# An antibody Fv on the helices of an HPt domain

The surface this binder covers is a patch of helices and adjoining loops on an HPt domain-containing protein from Eubacteriales. Methionines and phenylalanines make much of it oily, with lysine, arginine and asparagine side chains among them.

The target sequence: MDDFERIFEAYGADYQVTLGRFMGNRKMYMKFLGMLFQDENLSKLGDALEQGDMTSAFEAAHTLKGVTGNMGLTPLYDAVCTIVEPLRTGEDREDYTKMYEDVCRQFKRAEKLRADLAEISE

The starting Fv: VH: QVQLVQSGAEVKKPGSSVKVSCKASGYTFTSYGISWVRQAPGQGLEYLGIIYPKLDTANYNEKFKGRVTITADKSTSTAYMELSSLRSEDTAVYYCARGEFSLSSPTYDLDVWGQGTMVTVSS VL: DVVMTQSPLSLPVTLGQPASISCRSSQSLSYGVANNLLYWFQQRPGQSPRRLIYEASNRDSGVPDRFSGSGSGTDFTLKISRVEAEDVGVYYCMQGFIAPPTFGQGTKLEIK

Co-folded model of the target and the binder:
């Protein structure tokens, strides 16, 4: 197990399954991963929740669920799943802000993963 | 109408190279990956590799690594596959096929295929 | 590489009768939220392959409803409820989960 796999697994993700989706190509995975952090759906989710727009919030969260699932970012994916389900039905909840803060925290952890992986891939 | 139109048949000698083109039309070229698959006469299908034009990134079946190069020209919506050091066992029909490129669904789907290009390698 | 095994390899069928093709993978084709990334293609004589079924069970646009796909994990099936003359050809399964994508050997469907 080399440093890339070790760091990826230490983040809480399954290296073999995830990289298998990307043909085992780490360079390709890193390019896709960089696209995630250029994506606007996290900010769209936050804006929609602030405005009380549950339809837009669901759409943004659902997109994040798909992307984070495909990238194998399990801790972030799980946080996104938690907020997606009540948004799917438009449930009126007091804790959407806390759920969103959890997603943001996990997004920062994933950003650090990307940075760490980029450093050893030089 | 979505189409992938490939270049014409080629006859090559062992040791030479062949480059097959695949011109896409009827869709946004950078929204899809282009895969290459071959079929020897009377045989099954074999995957060679893929290019994602949006990322200018290709990946290859290890069996062909070092002999296959896949490229794309976004300005002409055309993908290319070049196979070098040709052998008689490389005689096959070579297909290009597209699959949707998406962060939310990165798969090796092959939803539209080109018509195929026969490459014959003989002395 | 993931080995895909099709059965039968030769399938003679009487017009109007059902047909069934099995495809088995050497490892599971599902992970967490990912659907079964198993695909079925039809290749009529002298033609390019055509996608019939994507992600194990989803019928492609323009594919007749007599075609259906099922299965999960390692075991998948393509069924044709009533075979027609135009169904003659070779059918391939393909896994798209672990690189490189790999195909079954093909099942040649013929009319008796």
């Amino acid at each position: 197990m080399d440093d890339f796999e070790r760091i990826f697994e230490a983040y809480g993700a399954d290296y073999q399954v995830t990289l298998g989706r990307f043909m085992g190509n780490r360079k390709m995975y890193m390019k896709f991963l960089g696209m995630l952090f250029q994506d606007e759906n996290l900010s769209k989710l936050g804006d929609a929740l602030e405005q009380g727009d549950m339809t837009s919030a669901f759409e943004a969260a659902h997109t994040l669920k798909g992307v984070t699932g495909n990238m194998g970012l399990t801790p972030l994916y799980d946080a996104v799943c938690t907020i997606v389900e009540p948004l799917r039905t438009g449930e009126d909840r007091e804790d959407y802000t806390k759920m969103y803060e959890d997603v943001c925290r996990q997004f920062k952890r994933a950003e650090k993963l990307r940075a760490d992986l980029a450093e050893i891939s030089e | 109408q979505v189409q992938l139109v490939q270049s014409g048949a080629e006859v090559k000698k062992p040791g030479s190279s062949v480059k097959v083109s695949c011109k896409a039309s009827g869709y946004t070229f950078t929204s899809y990956g282009i895969s290459w698959v071959r079929q020897a006469p009377g045989q099954g299908l074999e995957y060679l590799g893929i290019i994602y034009p949006k990322l200018d990134t290709a990946n290859y079946n290890e069996k062909f690594k070092g002999r296959v190069t896949i490229t794309a020209d976004k300005s002409t919506s055309t993908a290319y596959m070049e196979l070098s050091s040709l052998r008689s066992e490389d005689t096959a029909v070579y297909y290009c096929a597209r699959g949707e490129f998406s962060l939310s669904s990165p798969t090796y789907d092959l939803d539209v295929w080109g018509q195929g290009t026969m490459v014959t390698v003989s002395s | 590489d993931v080995v895909m095994t099709q059965s039968p390899l030769s399938l003679p069928v009487t017009l109007g009768q059902p047909a069934s093709i099995s495809c088995r993978s050497s490892q599971s084709l599902s992970y967490g939220v990912a659907n079964n990334l198993l695909y079925w293609f039809q290749q009529r004589p002298g033609q390019s392959p055509r996608r019939l079924i994507y992600e194990a069970s989803n019928r492609d646009s323009g594919v007749p409803d007599r075609f259906s796909g099922s299965g999960s994990g390692t075991d998948f099936t393509l069924k044709i409820s009533r075979v027609e003359a135009e169904d003659v050809g070779v059918y391939y399964c393909m896994q798209g989960f672990i690189a490189p994508p790999t195909f079954g050997q093909g099942t040649k469907l013929e009319i008796k």

Every structure and binding effect described here is computed, not measured. Numbering runs sequentially along each chain; binder residues carry VH or VL, and all others belong to the target. Each trial makes one mutation in the baseline, the best design so far.

## CDR-H2 and the light-chain loops

Does the binder attach better after T to M at position 57 of VH? Yes, it is predicted to. In CDR-H2, VH T57 rests against target M28 and hydrogen-bonds to K31. Methionine gives up that bond, and the backbone bond from VH L55 to K31 also goes, but the new side chain lies against both K27 and M28. The wider nonpolar contact plausibly outweighs the losses, and this variant becomes the baseline.

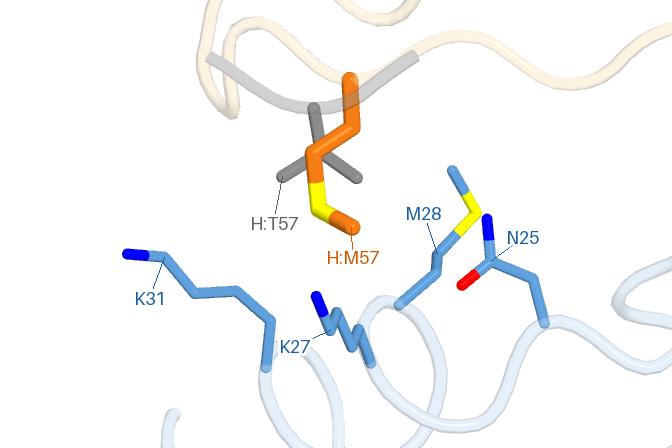
T to M at VH position 57, with the old side chain in gray, the new one in orange and target K27, M28 and K31 in blue. Here and below, any dashes link polar atoms that lie close in one sampled model; the text goes by what most predictions agree on, which may be fewer bonds.

What is the impact on binding of I to M at position 98 of VL? Negligible, by prediction. In CDR-L3, isoleucine grazes target V17 and G20, while methionine settles against G20. The closer contact brings no clear benefit, so isoleucine stays.

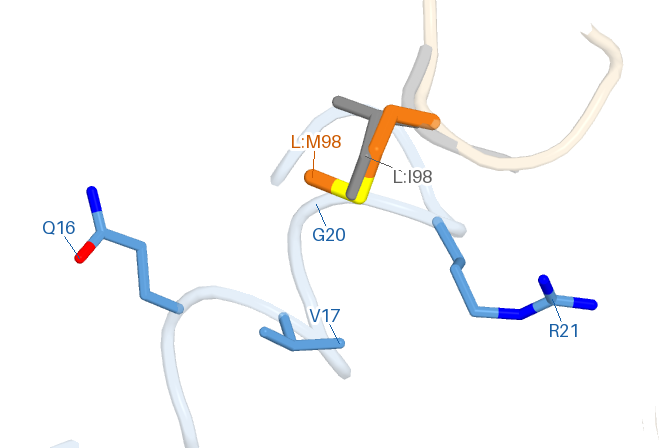
I to M at VL position 98, with target V17 and G20.

What is the verdict on A to Q at position 99 of VL? Detrimental, as modelled. This CDR-L3 alanine touches target M23 and makes a backbone-to-backbone hydrogen bond with G20. Glutamine keeps the M23 contact but loses the bond, perhaps because its bulk holds the backbones apart.

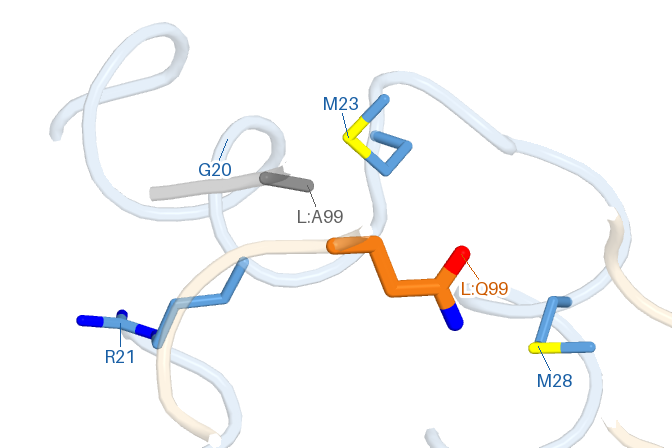
A to Q at VL position 99, with target G20 and M23.

Would you expect V to F at position 33 of VL to loosen the binder's hold? No, the predicted hold is about the same. In CDR-L1, valine only brushes target K65 and Y77. Phenylalanine reaches G69, G72 and Y77 and adds a backbone hydrogen bond to Y77, while VL Y31 gains a bond to D14. These gains do not explain the flat result, and valine stays.

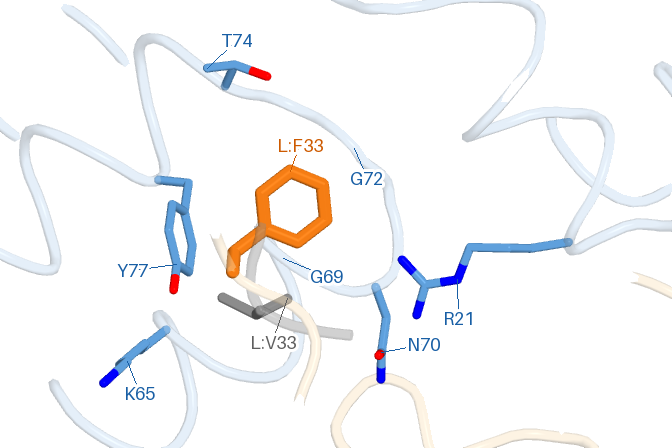
V to F at VL position 33, with target G69, G72 and Y77.

Could M to Y at position 57 of VH weaken the interaction? Yes, it is expected to. Methionine lies along target K27 and M28, whereas the tyrosine variant cannot be placed reliably. A rigid ring may suit this helical surface less well than a flexible chain.

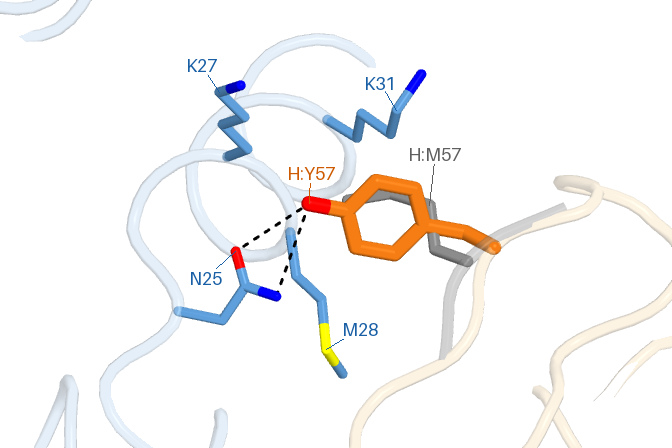
M to Y at VH position 57, with target K27 and M28.

Does Y to L at position 31 of VL reduce affinity? No, predicted affinity stays similar. The CDR-L1 tyrosine leans on target V17 in the baseline, and leucine finds no lasting partner. That contact seems dispensable, but with nothing gained, tyrosine remains.

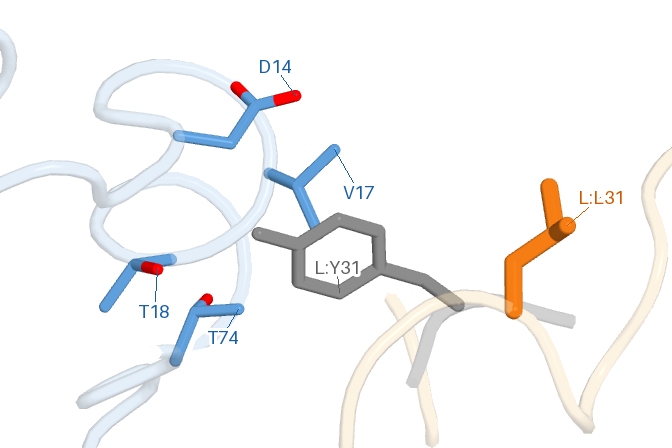
Y to L at VL position 31, with target D14 and V17.

Does the binder attach better with Y to H at position 52 of VH? No, it is modelled to attach about as before. Either ring in CDR-H2 meets target M28, which may be all that is needed here. Elsewhere, VH L103 gains contact with M71 and VH N59 loses its hydrogen bond to the F22 backbone. The baseline stands.

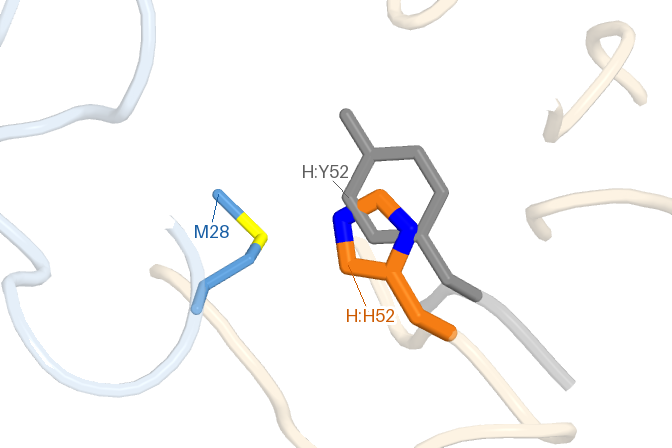
Y to H at VH position 52, with target M28.

How does A to M at position 99 of VL affect binding? Negatively, the prediction suggests. Alanine bonds to the backbone of target G20 and touches M23, but methionine yields no trustworthy placement. With polar glutamine and nonpolar methionine both faring worse, size looks like the problem.

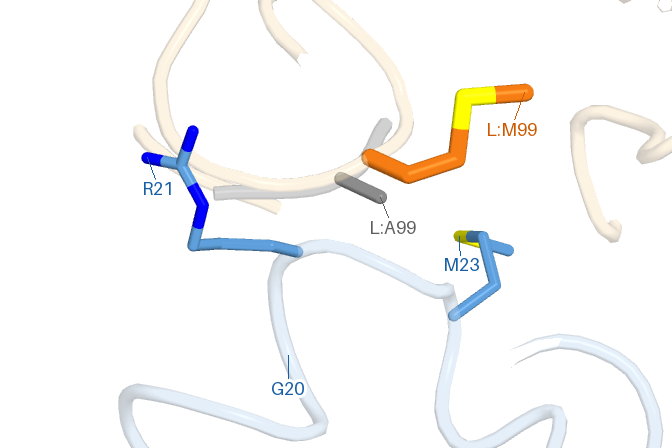
A to M at VL position 99, with target G20 and M23.

And the verdict on V to A at position 33 of VL? Neutral, as computed. In place of valine's glancing contacts with target K65 and Y77, alanine sits against Y77 and makes a backbone hydrogen bond to it. The position appears to accept small and large nonpolar side chains alike, and valine is kept.

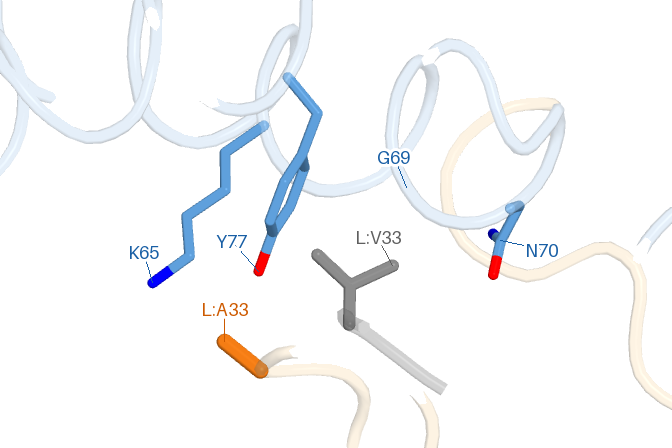
V to A at VL position 33, with target K65 and Y77.

## CDR-H3 against the helices

Would L to G at position 103 of VH loosen the hold? No, the modelled hold hardly changes. Leucine nestles against target F32, M35 and V67, with a backbone hydrogen bond to N70, while glycine merely skims V67. Other residues may compensate, since VH Y52 now meets F32, and VH K54 and VH S104 meet M35. Leucine stays in the baseline.

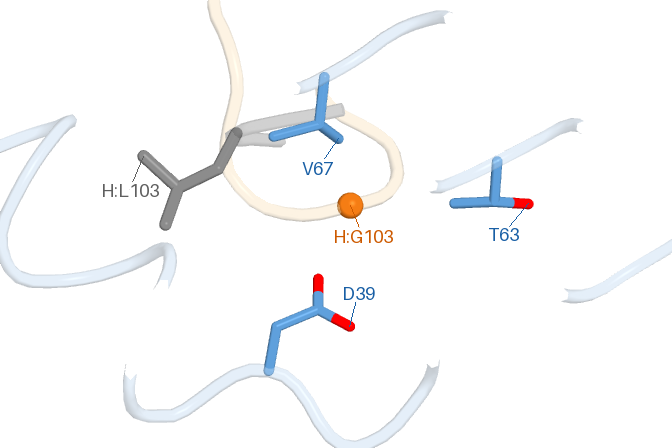
L to G at VH position 103, with target D39, T63 and V67 and the old binder laid onto the new pose.

Could S to G at position 105 of VH weaken the interaction? Unlikely; it is predicted to strengthen it. Serine lightly touches target N70, and glycine just as lightly touches F22 and F32. Around it, VH L55 gains contact with M35 and VH S104 with N70, while VH L103 leaves F32 and V67. Glycine's backbone freedom may let the loop settle more comfortably. The mutation joins the baseline.

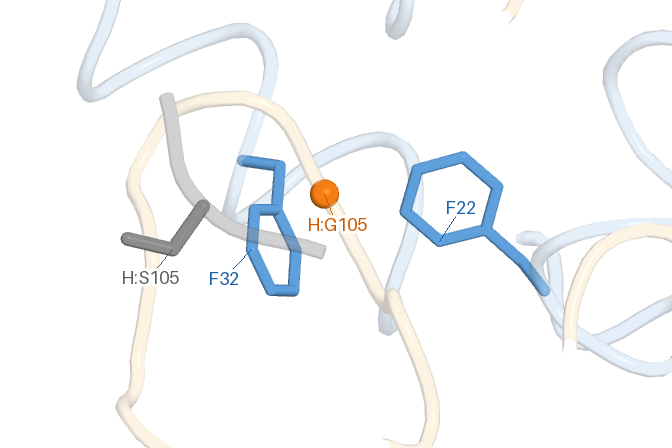
S to G at VH position 105, with target F22 and F32 and the old binder laid onto the new pose.

## Along the target from G20 to M35

Does L to Q at position 37 of VL reduce affinity? Yes, predicted affinity falls. This CDR-L1 leucine only grazes target R21, and glutamine makes no consistent contact. The cost seems to arise in CDR-H3, where VH S104 stops resting against N70 and VH P106 loses a backbone hydrogen bond to R21. Leucine may help support that loop.

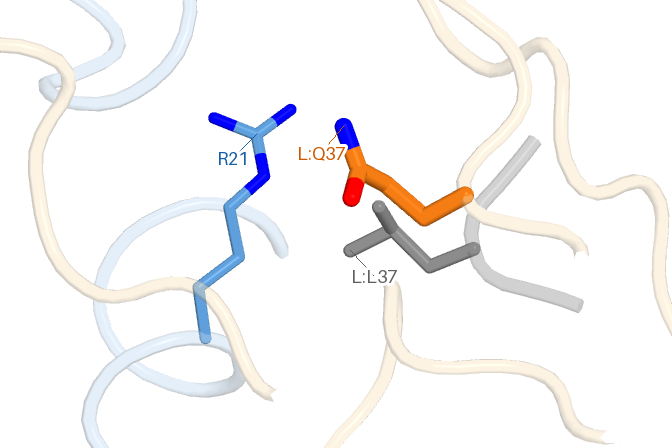
L to Q at VL position 37, with target R21.

Does the binder attach better after M to V at position 57 of VH? No, it is predicted to attach less well. In the current baseline, methionine spans target K27, M28 and K31, while valine reaches only M28. Being nonpolar is apparently not enough without the length to meet the lysines.

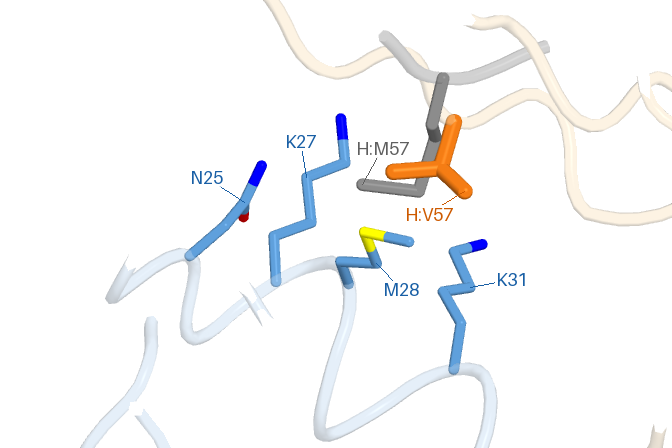
M to V at VH position 57, with target K27, M28 and K31.

How would you describe the impact of A to N at position 99 of VL? Strongly negative, by prediction. Alanine still touches target M23, although this baseline lacks its bond to G20. The asparagine variant has no dependable pose, so contacts cannot explain the size of the drop, but it is another larger residue faring worse here.

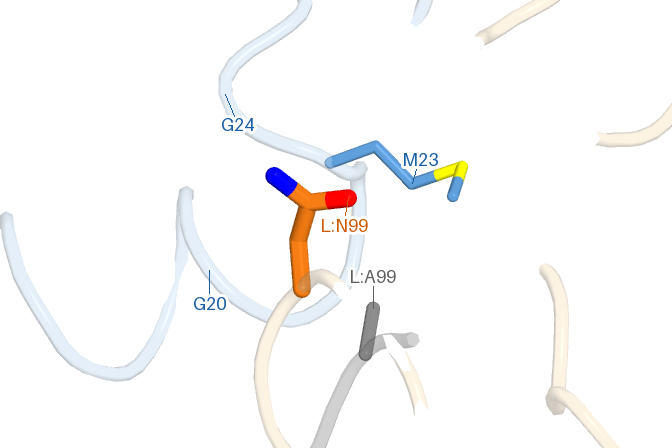
A to N at VL position 99, with target G20, M23 and G24.

What is the verdict on L to D at position 55 of VH? Highly detrimental, as modelled. This CDR-H2 leucine fits against target K31, F32 and M35, and with aspartate the pose becomes uncertain. Burying a charge beside phenylalanine and methionine is probably costly, even with a lysine nearby.

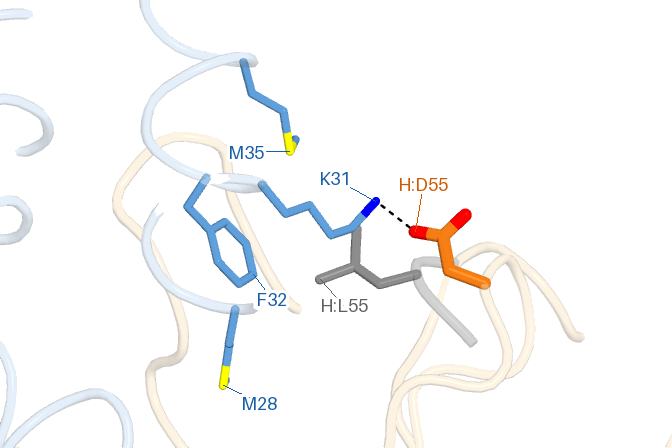
L to D at VH position 55, with target K31, F32 and M35.

Would you expect A to G at position 99 of VL to loosen the hold? No, it is predicted to tighten it greatly. Glycine gives up alanine's contact with target M23 and restores the backbone-to-backbone hydrogen bond with G20. Having no side chain likely lets the backbones approach closely, which fits the poorer results for glutamine, methionine and asparagine. Glycine enters the baseline.

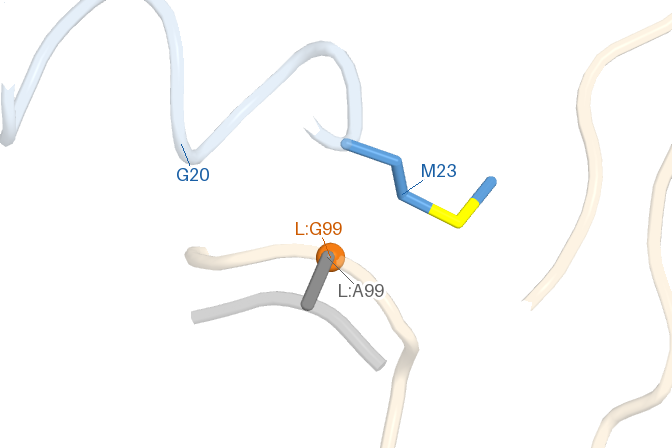
A to G at VL position 99, with target G20 and M23.

Could I to M at position 98 of VL weaken the interaction, now that glycine is next door? Unlikely; it is expected to stay similar. Methionine again turns a faint touch on target G20 into firmer contact without a clear gain, so isoleucine remains.

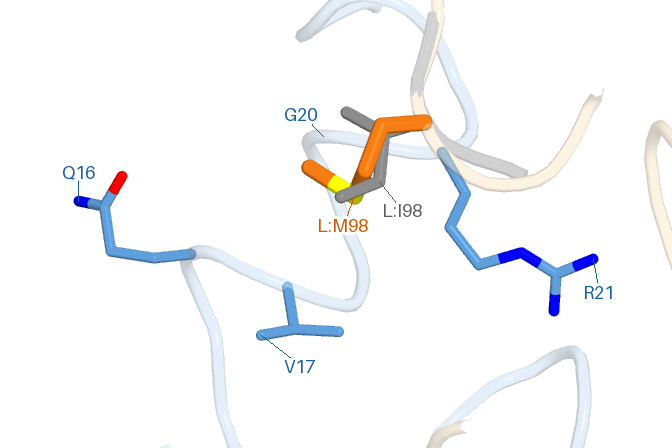
I to M at VL position 98, with target Q16, V17, G20 and R21.

## The whole interface

The best design of the series combines T to M at position 57 and S to G at position 105 of VH with A to G at position 99 of VL. It is predicted to bind far better than the start, and its interface is modelled with confidence.

Its sequence: VH: QVQLVQSGAEVKKPGSSVKVSCKASGYTFTSYGISWVRQAPGQGLEYLGIIYPKLDMANYNEKFKGRVTITADKSTSTAYMELSSLRSEDTAVYYCARGEFSLSGPTYDLDVWGQGTMVTVSS VL: DVVMTQSPLSLPVTLGQPASISCRSSQSLSYGVANNLLYWFQQRPGQSPRRLIYEASNRDSGVPDRFSGSGSGTDFTLKISRVEAEDVGVYYCMQGFIGPPTFGQGTKLEIK

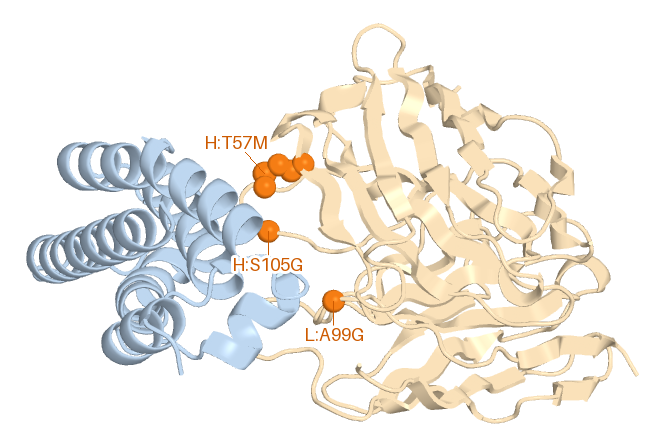
The final complex, with the target in pale blue, the binder in pale orange and the side chains that differ from the start as orange spheres.

The predictions favor a binder that covers target M28, F32 and M35 with nonpolar and aromatic side chains, here VH Y52, VH L55, VH M57, VH F101 and VH L103. Leucine is much preferred to aspartate at VH 55, and at VH 57 long, flexible methionine beats threonine, valine and tyrosine. Hydrogen bonds surround this patch, from VH N59 to N25 and the F22 backbone, VH S104 to N70, and VH Y108 to the R21 backbone, though no trial varies these binder residues.

They also favor glycine at VL 99, where the backbone meets target G20, and at VH 105 within CDR-H3. Avoid larger side chains at VL 99, a negative charge at VH 55, and trading VL L37 for polar glutamine. The substitutions tried at VL 31, VL 33, VL 98, VH 52 and VH 103 leave predicted binding much the same, even when they add contacts.